Reading an antibody interface on Nocardia RNA polymerase subunit beta

The surface covered by this antibody Fv includes a helix and the loop leaving it, a strand running into another loop, and an acidic patch on a second helix. It belongs to DNA-directed RNA polymerase subunit beta from Nocardia, of which the sequence here may be a single domain. All structures and binding effects below come from computation, and none has been measured.

Target: MQALREYRARQLAGAPPTRGAGSAADTLHSRCAFYRDECGLNARVDPLTERIVVTSGSTLAAVTVPAELAGRARIYMQHRGITVGPIISHPRSSRWTFLVRPDVPTDPAAAAPLFARQVSVIGPGTPIALPSPGPRQAGYRCWVHPPTDGLPSGLVVVRAVCACAPLDRYRPGGERL

Starting design: VH: QVQLQQSDAELVKPGASVKISCKASGYDFTDVNIHWVKQKPEQGLEWIGYINTYNGRTKYNEKFKGKATLTADKSSSTAYMQLNSLTSEDSAVYFCKMGSHTYWGQGTTLTVSS VL: DIVMTQSQKFMSTSLGNRVSVTCKASQNVMDFLAWFQQKPGQSPKTLIYSAKYRYSGVPDRFTGSGSGTDFTLTINNVQSEDLAEYFCQQDYMGSHTFGGGTKLEIK

Predicted complex (target, then binder):
Amino acid sequence: MQALREYRARQLAGAPPTRGAGSAADTLHSRCAFYRDECGLNARVDPLTERIVVTSGSTLAAVTVPAELAGRARIYMQHRGITVGPIISHPRSSRWTFLVRPDVPTDPAAAAPLFARQVSVIGPGTPIALPSPGPRQAGYRCWVHPPTDGLPSGLVVVRAVCACAPLDRYRPGGERL
Amino acid sequence: QVQLQQSDAELVKPGASVKISCKASGYDFTDVNIHWVKQKPEQGLEWIGYINTYNGRTKYNEKFKGKATLTADKSSSTAYMQLNSLTSEDSAVYFCKMGSHTYWGQGTTLTVSS
Amino acid sequence: DIVMTQSQKFMSTSLGNRVSVTCKASQNVMDFLAWFQQKPGQSPKTLIYSAKYRYSGVPDRFTGSGSGTDFTLTINNVQSEDLAEYFCQQDYMGSHTFGGGTKLEIK
């Protein structure tokens, strides 16, 4: 009975695997501890929003990509054995966010190709909400790729994204770039 | 060409320690985690753990905590697994593998015999 | 831990046939499942990752399907070189476990 309830909770919220009979419940605080202890993320519970967040900065950055392009980039990386790292789905905006090491160049020449592909690099100091437990998480943020394997290079992720959408071809909708 | 080249077979006595190496080539060593897997004929495959080759962070199967120690050397693109306090139950073939599901090393046979 | 069950330990077939190897997870692993082939005396070789994607150099007669808890590796037009043991593995959320394997014999 407990395994079936935990199965449903994990399916809805992307919960950690059960580690044995009578494991601690999957709560905001226990999930946050899992992100800190098992995933190496500097996660905290924001008491005002009751969300689990990480803050972009010197050890973490984020790259937000249109979901269809992000899906191709994920497969591109997996096929090459490259650590894909954490990917968060945002169903309402149809975008995925890669959590990465903060080595993406920020100069305008590097930014322009990303902008053309509707790719955003999240600025320093910005909190990034992580998937949280609870029944209200259905249709909200979930893990497309788990946070347990460490962060890939942001430069590697951006290169994979660009390789999956060459600018010398028509965009979806027929316009050539 | 991507390759994972493991060290040669080992024959050791109970109670000893052994260190198995896994040298990677053909890719950027720090882009990919190295996993270790144990295979015994009657028990199939068991995941031992992985090491993040960029920052050295490790994860272990609880069964192998205290038995296995994973390390990596970026300058030589080599991952290592040390097995301590060997018993006959440690006799197996040990594989390193690149990431979750891409390339496997050739295996290192460990025989623990009195 | 997430237990991966391959209920058929041995299967026998003839050249040209279609065979299906099944794998069941004790918990939902979404699409975080891979299939490996191990020929006698060799290290494992990756066939399928993320439940359905063929790895480089894998013939298109190998297909993977399923998600959640029930997964299938299908080998169409079985060839003599397909004599091997086949394993599934899940890697969901930091958990890593293998199925017990299915040995394919070709008459």

Numbering runs sequentially along each chain, without an antibody numbering scheme. Binder residues are marked heavy or light, and all others belong to the target. Each round is compared with the reference, the best design up to that point.

1. Q: Is light Tyr55Phe predicted to be harmful or helpful to the complex? A: Helpful. In CDR-L2, light Tyr55 rests against target His79, near the end of a helix. Phenylalanine keeps the ring, drops the hydroxyl and only grazes His79. The hydroxyl seems dispensable, but the contacts do not explain the gain. The change enters the reference.

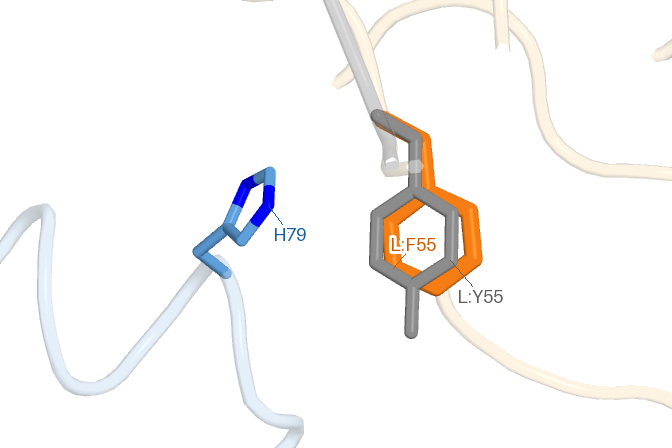
Light Tyr55Phe beside target His79, with the old side chain gray, the new one orange and the target's residues blue. Here and below, any dashes link polar atoms that lie close in one sampled model; the description keeps to bonds found in a majority of the models.

2. Q: Does light Asp31Pro/Ser50Val/Tyr53Val/Ser56Asn strengthen the binder's predicted hold? A: No, it becomes far weaker. In the reference, light Asp31 in CDR-L1 forms a salt bridge with target Arg10. In CDR-L2, light Ser50 and Ser56 hydrogen-bond to target Gln78 and His79, and light Tyr53 lies against Ile75. The variant cannot be placed on the target with confidence, so its contacts are unknown. Losing a charge, hydroxyls and a broad ring together is plausibly too much, but no single change can be blamed. The reference stands.

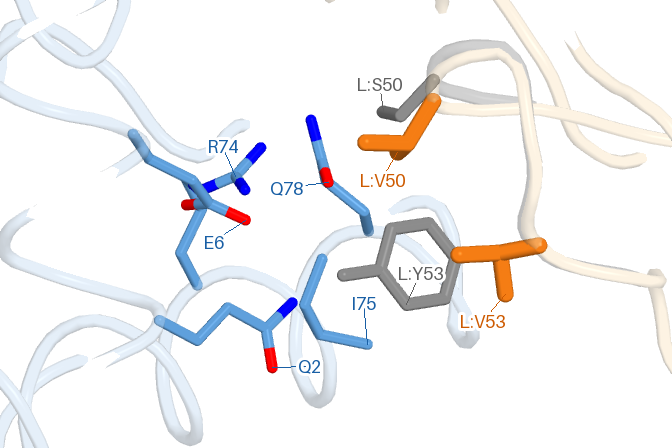
Light Ser50Val and Tyr53Val, laid onto the earlier design's pose, near target Arg74, Ile75 and Gln78.

3. Q: Is modelled binding worse or better with light Phe32Tyr? A: Better. Light Phe32 in CDR-L1 sits against target His145 and Pro146. Tyrosine stays against His145 and adds hydrogen bonds to it and to the backbone of Val144. An exposed strand backbone offers polar partners that phenylalanine cannot use, which likely explains the gain. Nearby, light Tyr92 now meets Pro146. The change is carried forward.

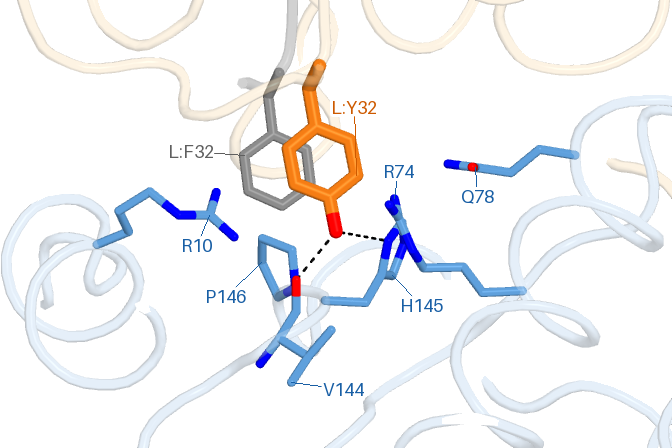
Light Phe32Tyr with target Val144, His145 and Pro146.

4. Q: Suppose heavy Thr102Ala were present. Would the predicted binding be poorer? A: Yes. Heavy Thr102 in CDR-H3 fits against target Gly81, which the shorter alanine hardly reaches. Light Phe55 and Ser56 also lose target His79, and light Tyr92 loses Pro146. In this background, trimming the side chain seems to loosen the fit around the helix end. The reference is unchanged.

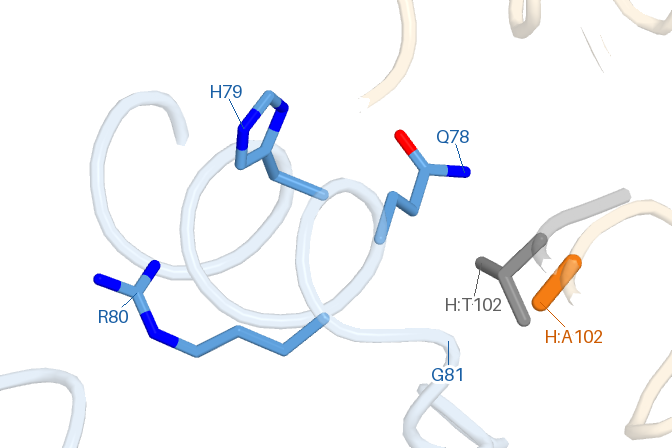
Heavy Thr102Ala near target His79, Arg80 and Gly81.

5. Q: Is computed binding preserved, improved or reduced following heavy Val32Ser? A: Preserved. Heavy Val32 in CDR-H1 leans on target Gly81, whereas serine hydrogen-bonds to its backbone. Heavy Met98 moves against Gly81, and light Met93 loses a backbone hydrogen bond to target Thr148. Glycine leaves its backbone accessible, so packing and polar contact may be a fair trade here. The reference keeps valine.

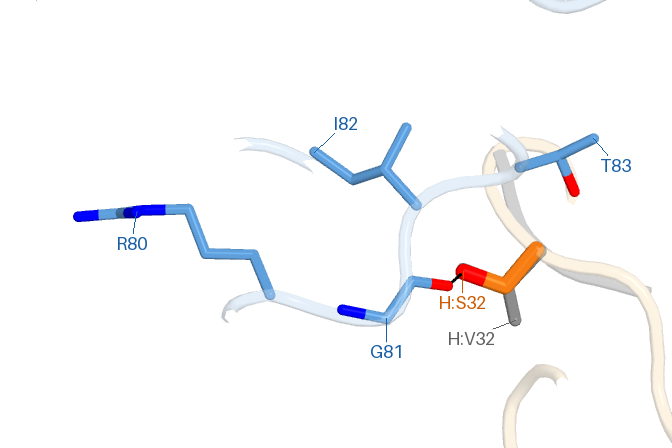
Heavy Val32Ser next to target Gly81, Ile82 and Thr83.

6. Q: Is light Lys52Ser harmful or helpful to the modelled complex? A: Harmful. Light Lys52 in CDR-L2 has no lasting contact with the target, while serine gains a hydrogen bond to target Gln2. However, light Tyr92 loses target Pro146, and light Gly94 loses its backbone bond to Thr148. Those losses may outweigh the new bond, though why they occur is unclear. Lysine stays.

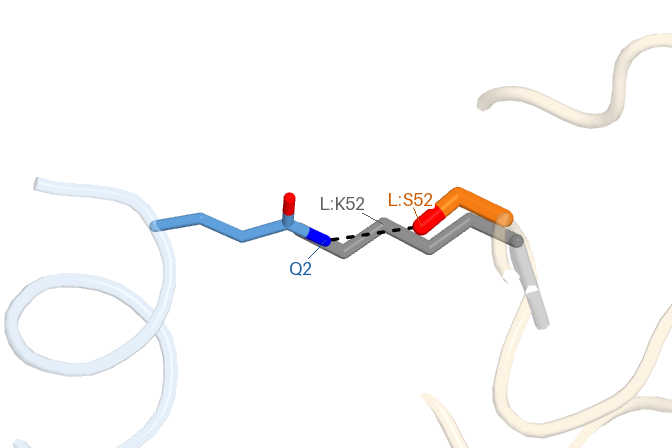
Light Lys52Ser and target Gln2.

7. Q: Does light Tyr92Ser strengthen the predicted grip on the target? A: No, it weakens it. Light Tyr92 in CDR-L3 covers target Pro146, and serine scarcely touches it. Aromatic rings pack well on proline, so the missing ring is a likely cause. Light Met30 gains contact with target Ala13, but light Phe55 slips from His79. The change is dropped.

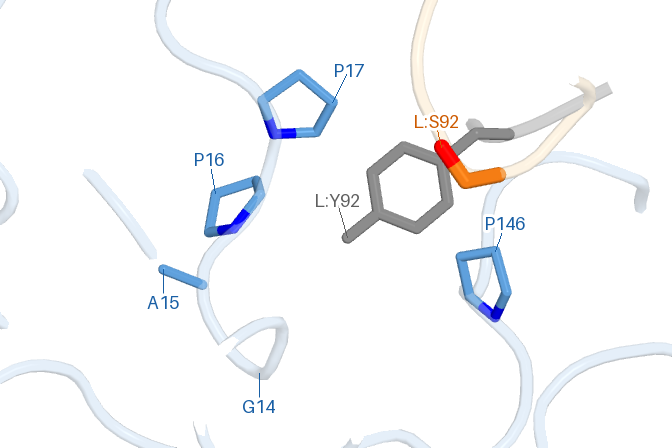
Light Tyr92Ser near target Pro17 and Pro146.

8. Q: Is predicted binding worse or better with light Tyr49Asp? A: Far worse. Light Tyr49, a framework residue, spans target Ile75, Gln78 and His79 and hydrogen-bonds to His79. Aspartate still touches His79 and bonds to both its side chain and backbone, but leaves Ile75 and Gln78. Other contacts go too, including light Ser56 with His79. Hydrogen bonds apparently cannot replace the broad ring, and a partly buried charge may add to the cost. Tyrosine remains.

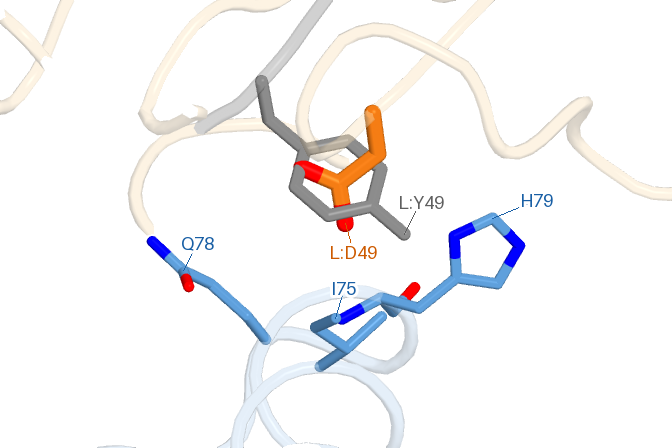
Light Tyr49Asp against target Ile75, Gln78 and His79.

9. Q: Suppose light Met93Phe were present. Would this be a poorer binder in the model? A: No, about as good as before. Light Met93 in CDR-L3 touches target Phe34, Pro146 and Thr148, with a backbone hydrogen bond to Thr148. Phenylalanine settles on target Ala9 and Ala13 instead, while light Tyr32 gains Arg74 and light Tyr92 bonds to the Trp143 backbone. One set of contacts seems to substitute for another. The reference keeps methionine.

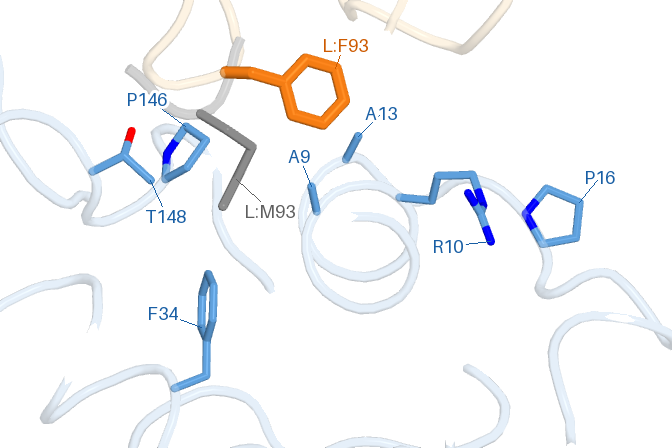
Light Met93Phe among target Ala9, Ala13, Phe34, Pro146 and Thr148.

10. Q: Is expected binding preserved, improved or reduced following light Asp31Tyr? A: Reduced. In this reference, light Asp31 forms a salt bridge with target Arg74. Tyrosine is uncharged and finds no stable partner, and light Tyr92 and Met93 lose contacts with target Pro146 and Thr148. The missing charge pair is the simplest explanation. Aspartate is retained.

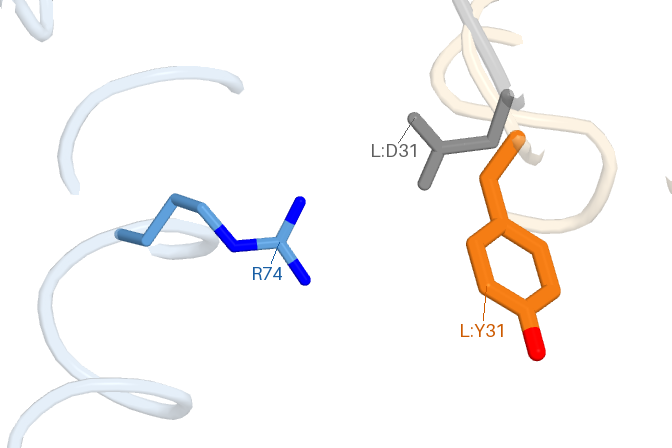
Light Asp31Tyr and target Arg74.

11. Q: Is light Ser56Leu harmful or helpful to the computed complex? A: Harmful. Light Ser56 in CDR-L2 hydrogen-bonds to target His79. Leucine cannot make that bond and only brushes the histidine, so its extra bulk seems to earn nothing in return. Heavy Arg57 also loses its bond to the target Glu38 backbone. Serine stays.

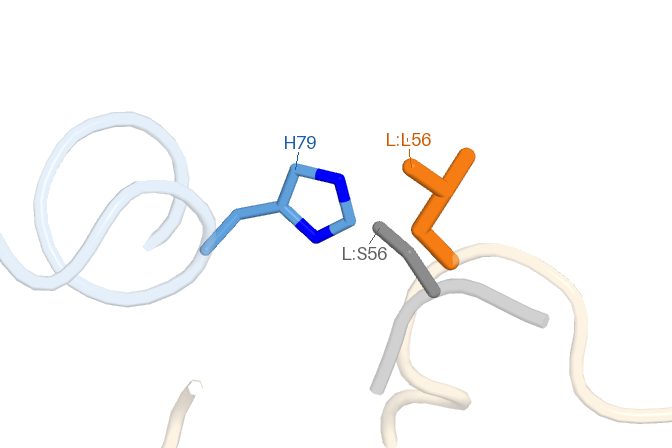
Light Ser56Leu beside target His79.

12. Q: Does heavy Val32Ser/Thr102Ala with light Met30Leu/Gly94Leu strengthen predicted binding? A: Yes. As before, heavy Ser32 swaps packing on target Gly81 for a bond to its backbone, and heavy Ala102 hardly reaches Gly81. In CDR-L1, light Met30 only skims target Trp143 and Val144, whereas leucine rests on Ala13. In CDR-L3, light Leu94 replaces glycine's backbone bond to target Thr148 with side-chain packing. Heavy Lys59 gains a salt bridge with target Glu38 and heavy Tyr50 meets Asp149, while light Phe55 and Ser56 let go of His79. Alone, the heavy changes are predicted to be neutral and harmful, respectively. The leucines may therefore supply the gain, or the changes may cooperate, but neither leucine is tested singly. All four enter the reference.

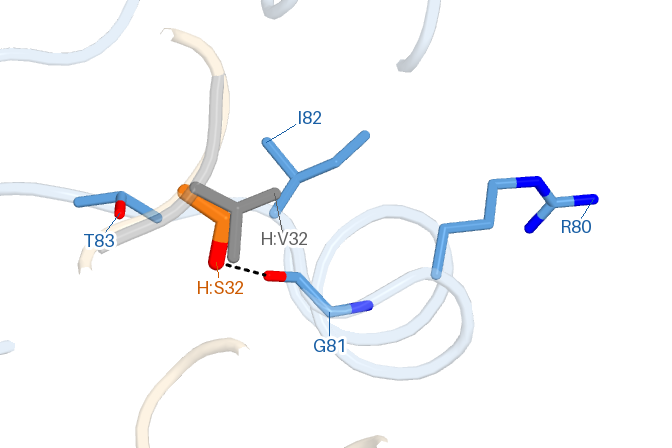
Heavy Val32Ser with target Arg80, Gly81, Ile82 and Thr83.

13. Q: Is modelled binding worse or better with light Asp31Glu? A: Neither; it is about unchanged. Glutamate is one carbon longer and keeps the salt bridge with target Arg74. Set beside round 10, this suggests that charge matters more than exact reach, perhaps because arginine is flexible. The reference keeps aspartate.

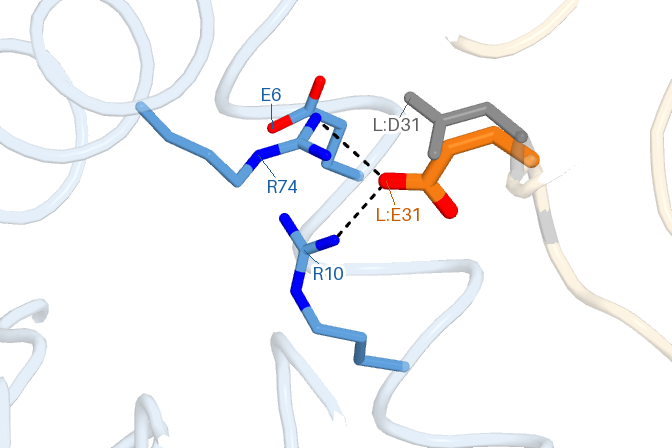
Light Asp31Glu near target Arg10 and Arg74.

14. Q: Suppose light Leu30Met/Tyr32His/Met93Ser/His96Asn were present. Would predicted binding be poorer? A: No, about as good as before. Light Met30 gives up target Ala13 and again skims Trp143 and Val144. Light His32 loses tyrosine's contacts with Arg74, but keeps the Val144 backbone bond and the packing on His145, as a polar ring can. Light position 93 touches Pro17 either way, and light position 96 makes no lasting contact. Light Leu94 gains target Phe34 and Glu38, and heavy Tyr50 packs against Thr148, which may offset the losses. None of these changes is kept.

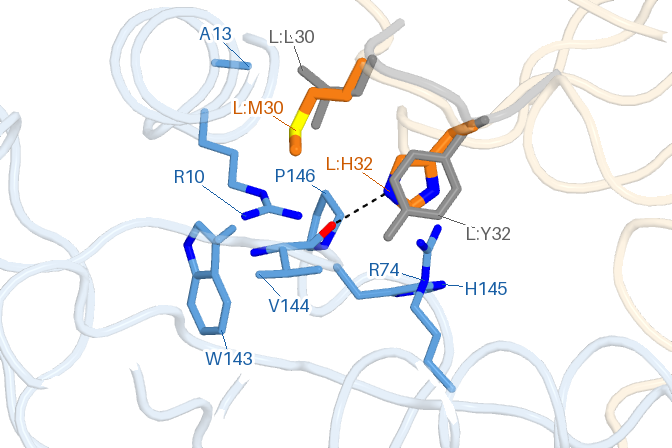
Light Tyr32His and Leu30Met with target Ala13, Arg74, Trp143, Val144 and His145.

15. Q: Is computed binding preserved, improved or reduced following heavy Asp31Phe/Arg57Met with light Lys52Tyr/Leu94Arg? A: Reduced. Heavy Phe31 in CDR-H1 keeps the backbone-to-backbone bond with target Thr83 and adds packing on Val156. Heavy Met57 in CDR-H2 loses arginine's bond to the Asp37 backbone and barely reaches Asp149 and Gly150. Light position 52 remains without a steady partner. Light Arg94 trades packing on Thr148 for a salt bridge with Glu38, while heavy Lys59 loses its own bridge there. The new charge may merely displace an existing one, but the blame cannot be divided among the changes. The reference stands.

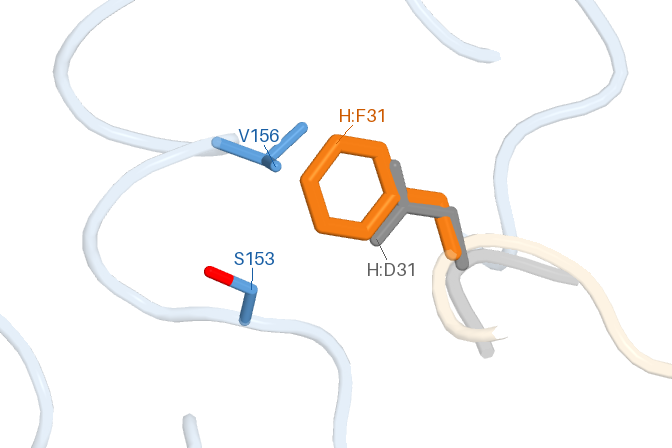
Heavy Asp31Phe near target Ser153 and Val156.

16. Q: Is light Tyr49Ala predicted to be harmful or helpful to the complex? A: Harmful. Alanine gives up the ring's contacts with target Ile75 and Gln78 and its hydrogen bond to His79, which it now just grazes. Heavy His101 also loses Gln78, although light Phe55 returns to His79. Since alanine brings no charge, this and round 8 together suggest that the tyrosine itself is valuable. It stays.

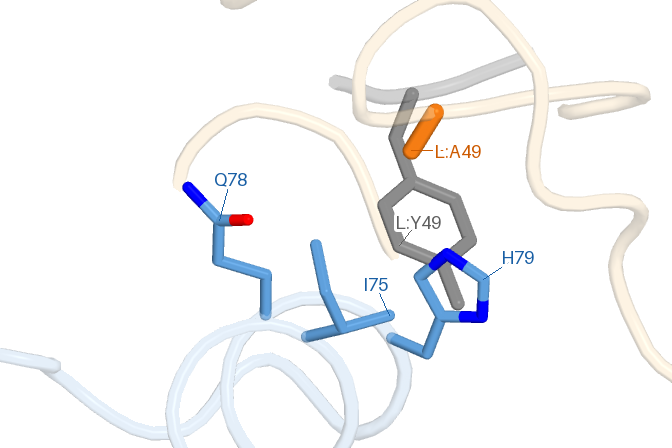
Light Tyr49Ala against target Ile75, Gln78 and His79.

17. Q: Does heavy Tyr50Lys strengthen the modelled hold on the target? A: No, it stays roughly where it was. Heavy Tyr50 in CDR-H2 bonds to the target Thr148 backbone and packs on Asp149. Lysine keeps that bond and forms a salt bridge with Asp149. Meanwhile, heavy Lys59 loses its packing and backbone bond at Glu38, and light Tyr32 moves from Arg74 toward Pro146. Gains and losses appear to cancel, and the reference is unchanged.

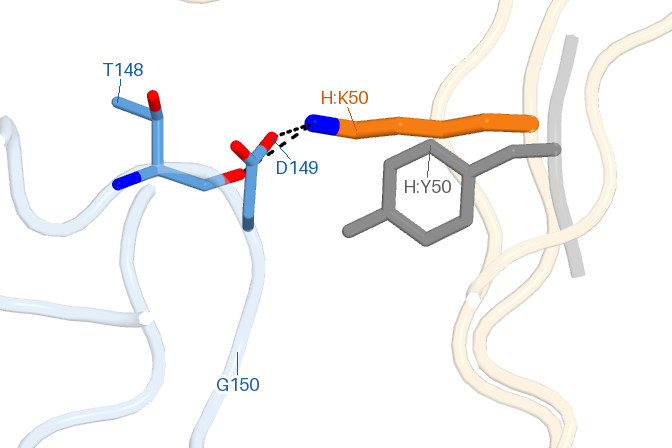
Heavy Tyr50Lys with target Thr148, Asp149 and Gly150.

The best design overall comes from round 12 and carries heavy Val32Ser/Thr102Ala and light Met30Leu/Phe32Tyr/Tyr55Phe/Gly94Leu. It is predicted to bind far better than the start, and its interface is modelled with confidence.

Final design: VH: QVQLQQSDAELVKPGASVKISCKASGYDFTDSNIHWVKQKPEQGLEWIGYINTYNGRTKYNEKFKGKATLTADKSSSTAYMQLNSLTSEDSAVYFCKMGSHAYWGQGTTLTVSS VL: DIVMTQSQKFMSTSLGNRVSVTCKASQNVLDYLAWFQQKPGQSPKTLIYSAKYRFSGVPDRFTGSGSGTDFTLTINNVQSEDLAEYFCQQDYMLSHTFGGGTKLEIK

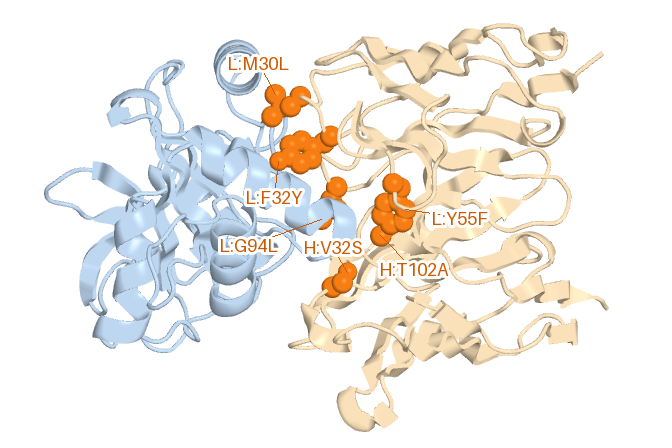
The whole final complex, with the target pale blue, the binder pale orange and the side chains that differ from the start as orange spheres.

What does this target want? Along its Arg74 to His79 helix, the predictions favor tyrosine at light 49, an acidic residue at light 31 and serine over leucine at light 56. Light Ser50 and Tyr53 also line this helix, though neither is tested alone. At target Val144 to Pro146, they favor a hydrogen-bonding ring at light 32 and an aromatic ring at light 92. Leucines at light 30 and 94, facing target Ala13 and Thr148, belong to a favored combination, while light 93 is tolerant.

On the heavy chain, the modelled interface uses positions 31 to 33 to bond with the target's Gly81 to Thr83 loop, tyrosine or lysine at 50 for Thr148 and Asp149, and basic residues at 57 and 59 for Asp37 and Glu38. The predictions argue against shrinking light Tyr49 or Tyr92, removing the charge at light 31, swapping light Lys52 for serine, or trimming heavy Thr102 on its own. They give little reward to a new hydrogen bond or salt bridge that comes at the expense of existing contacts.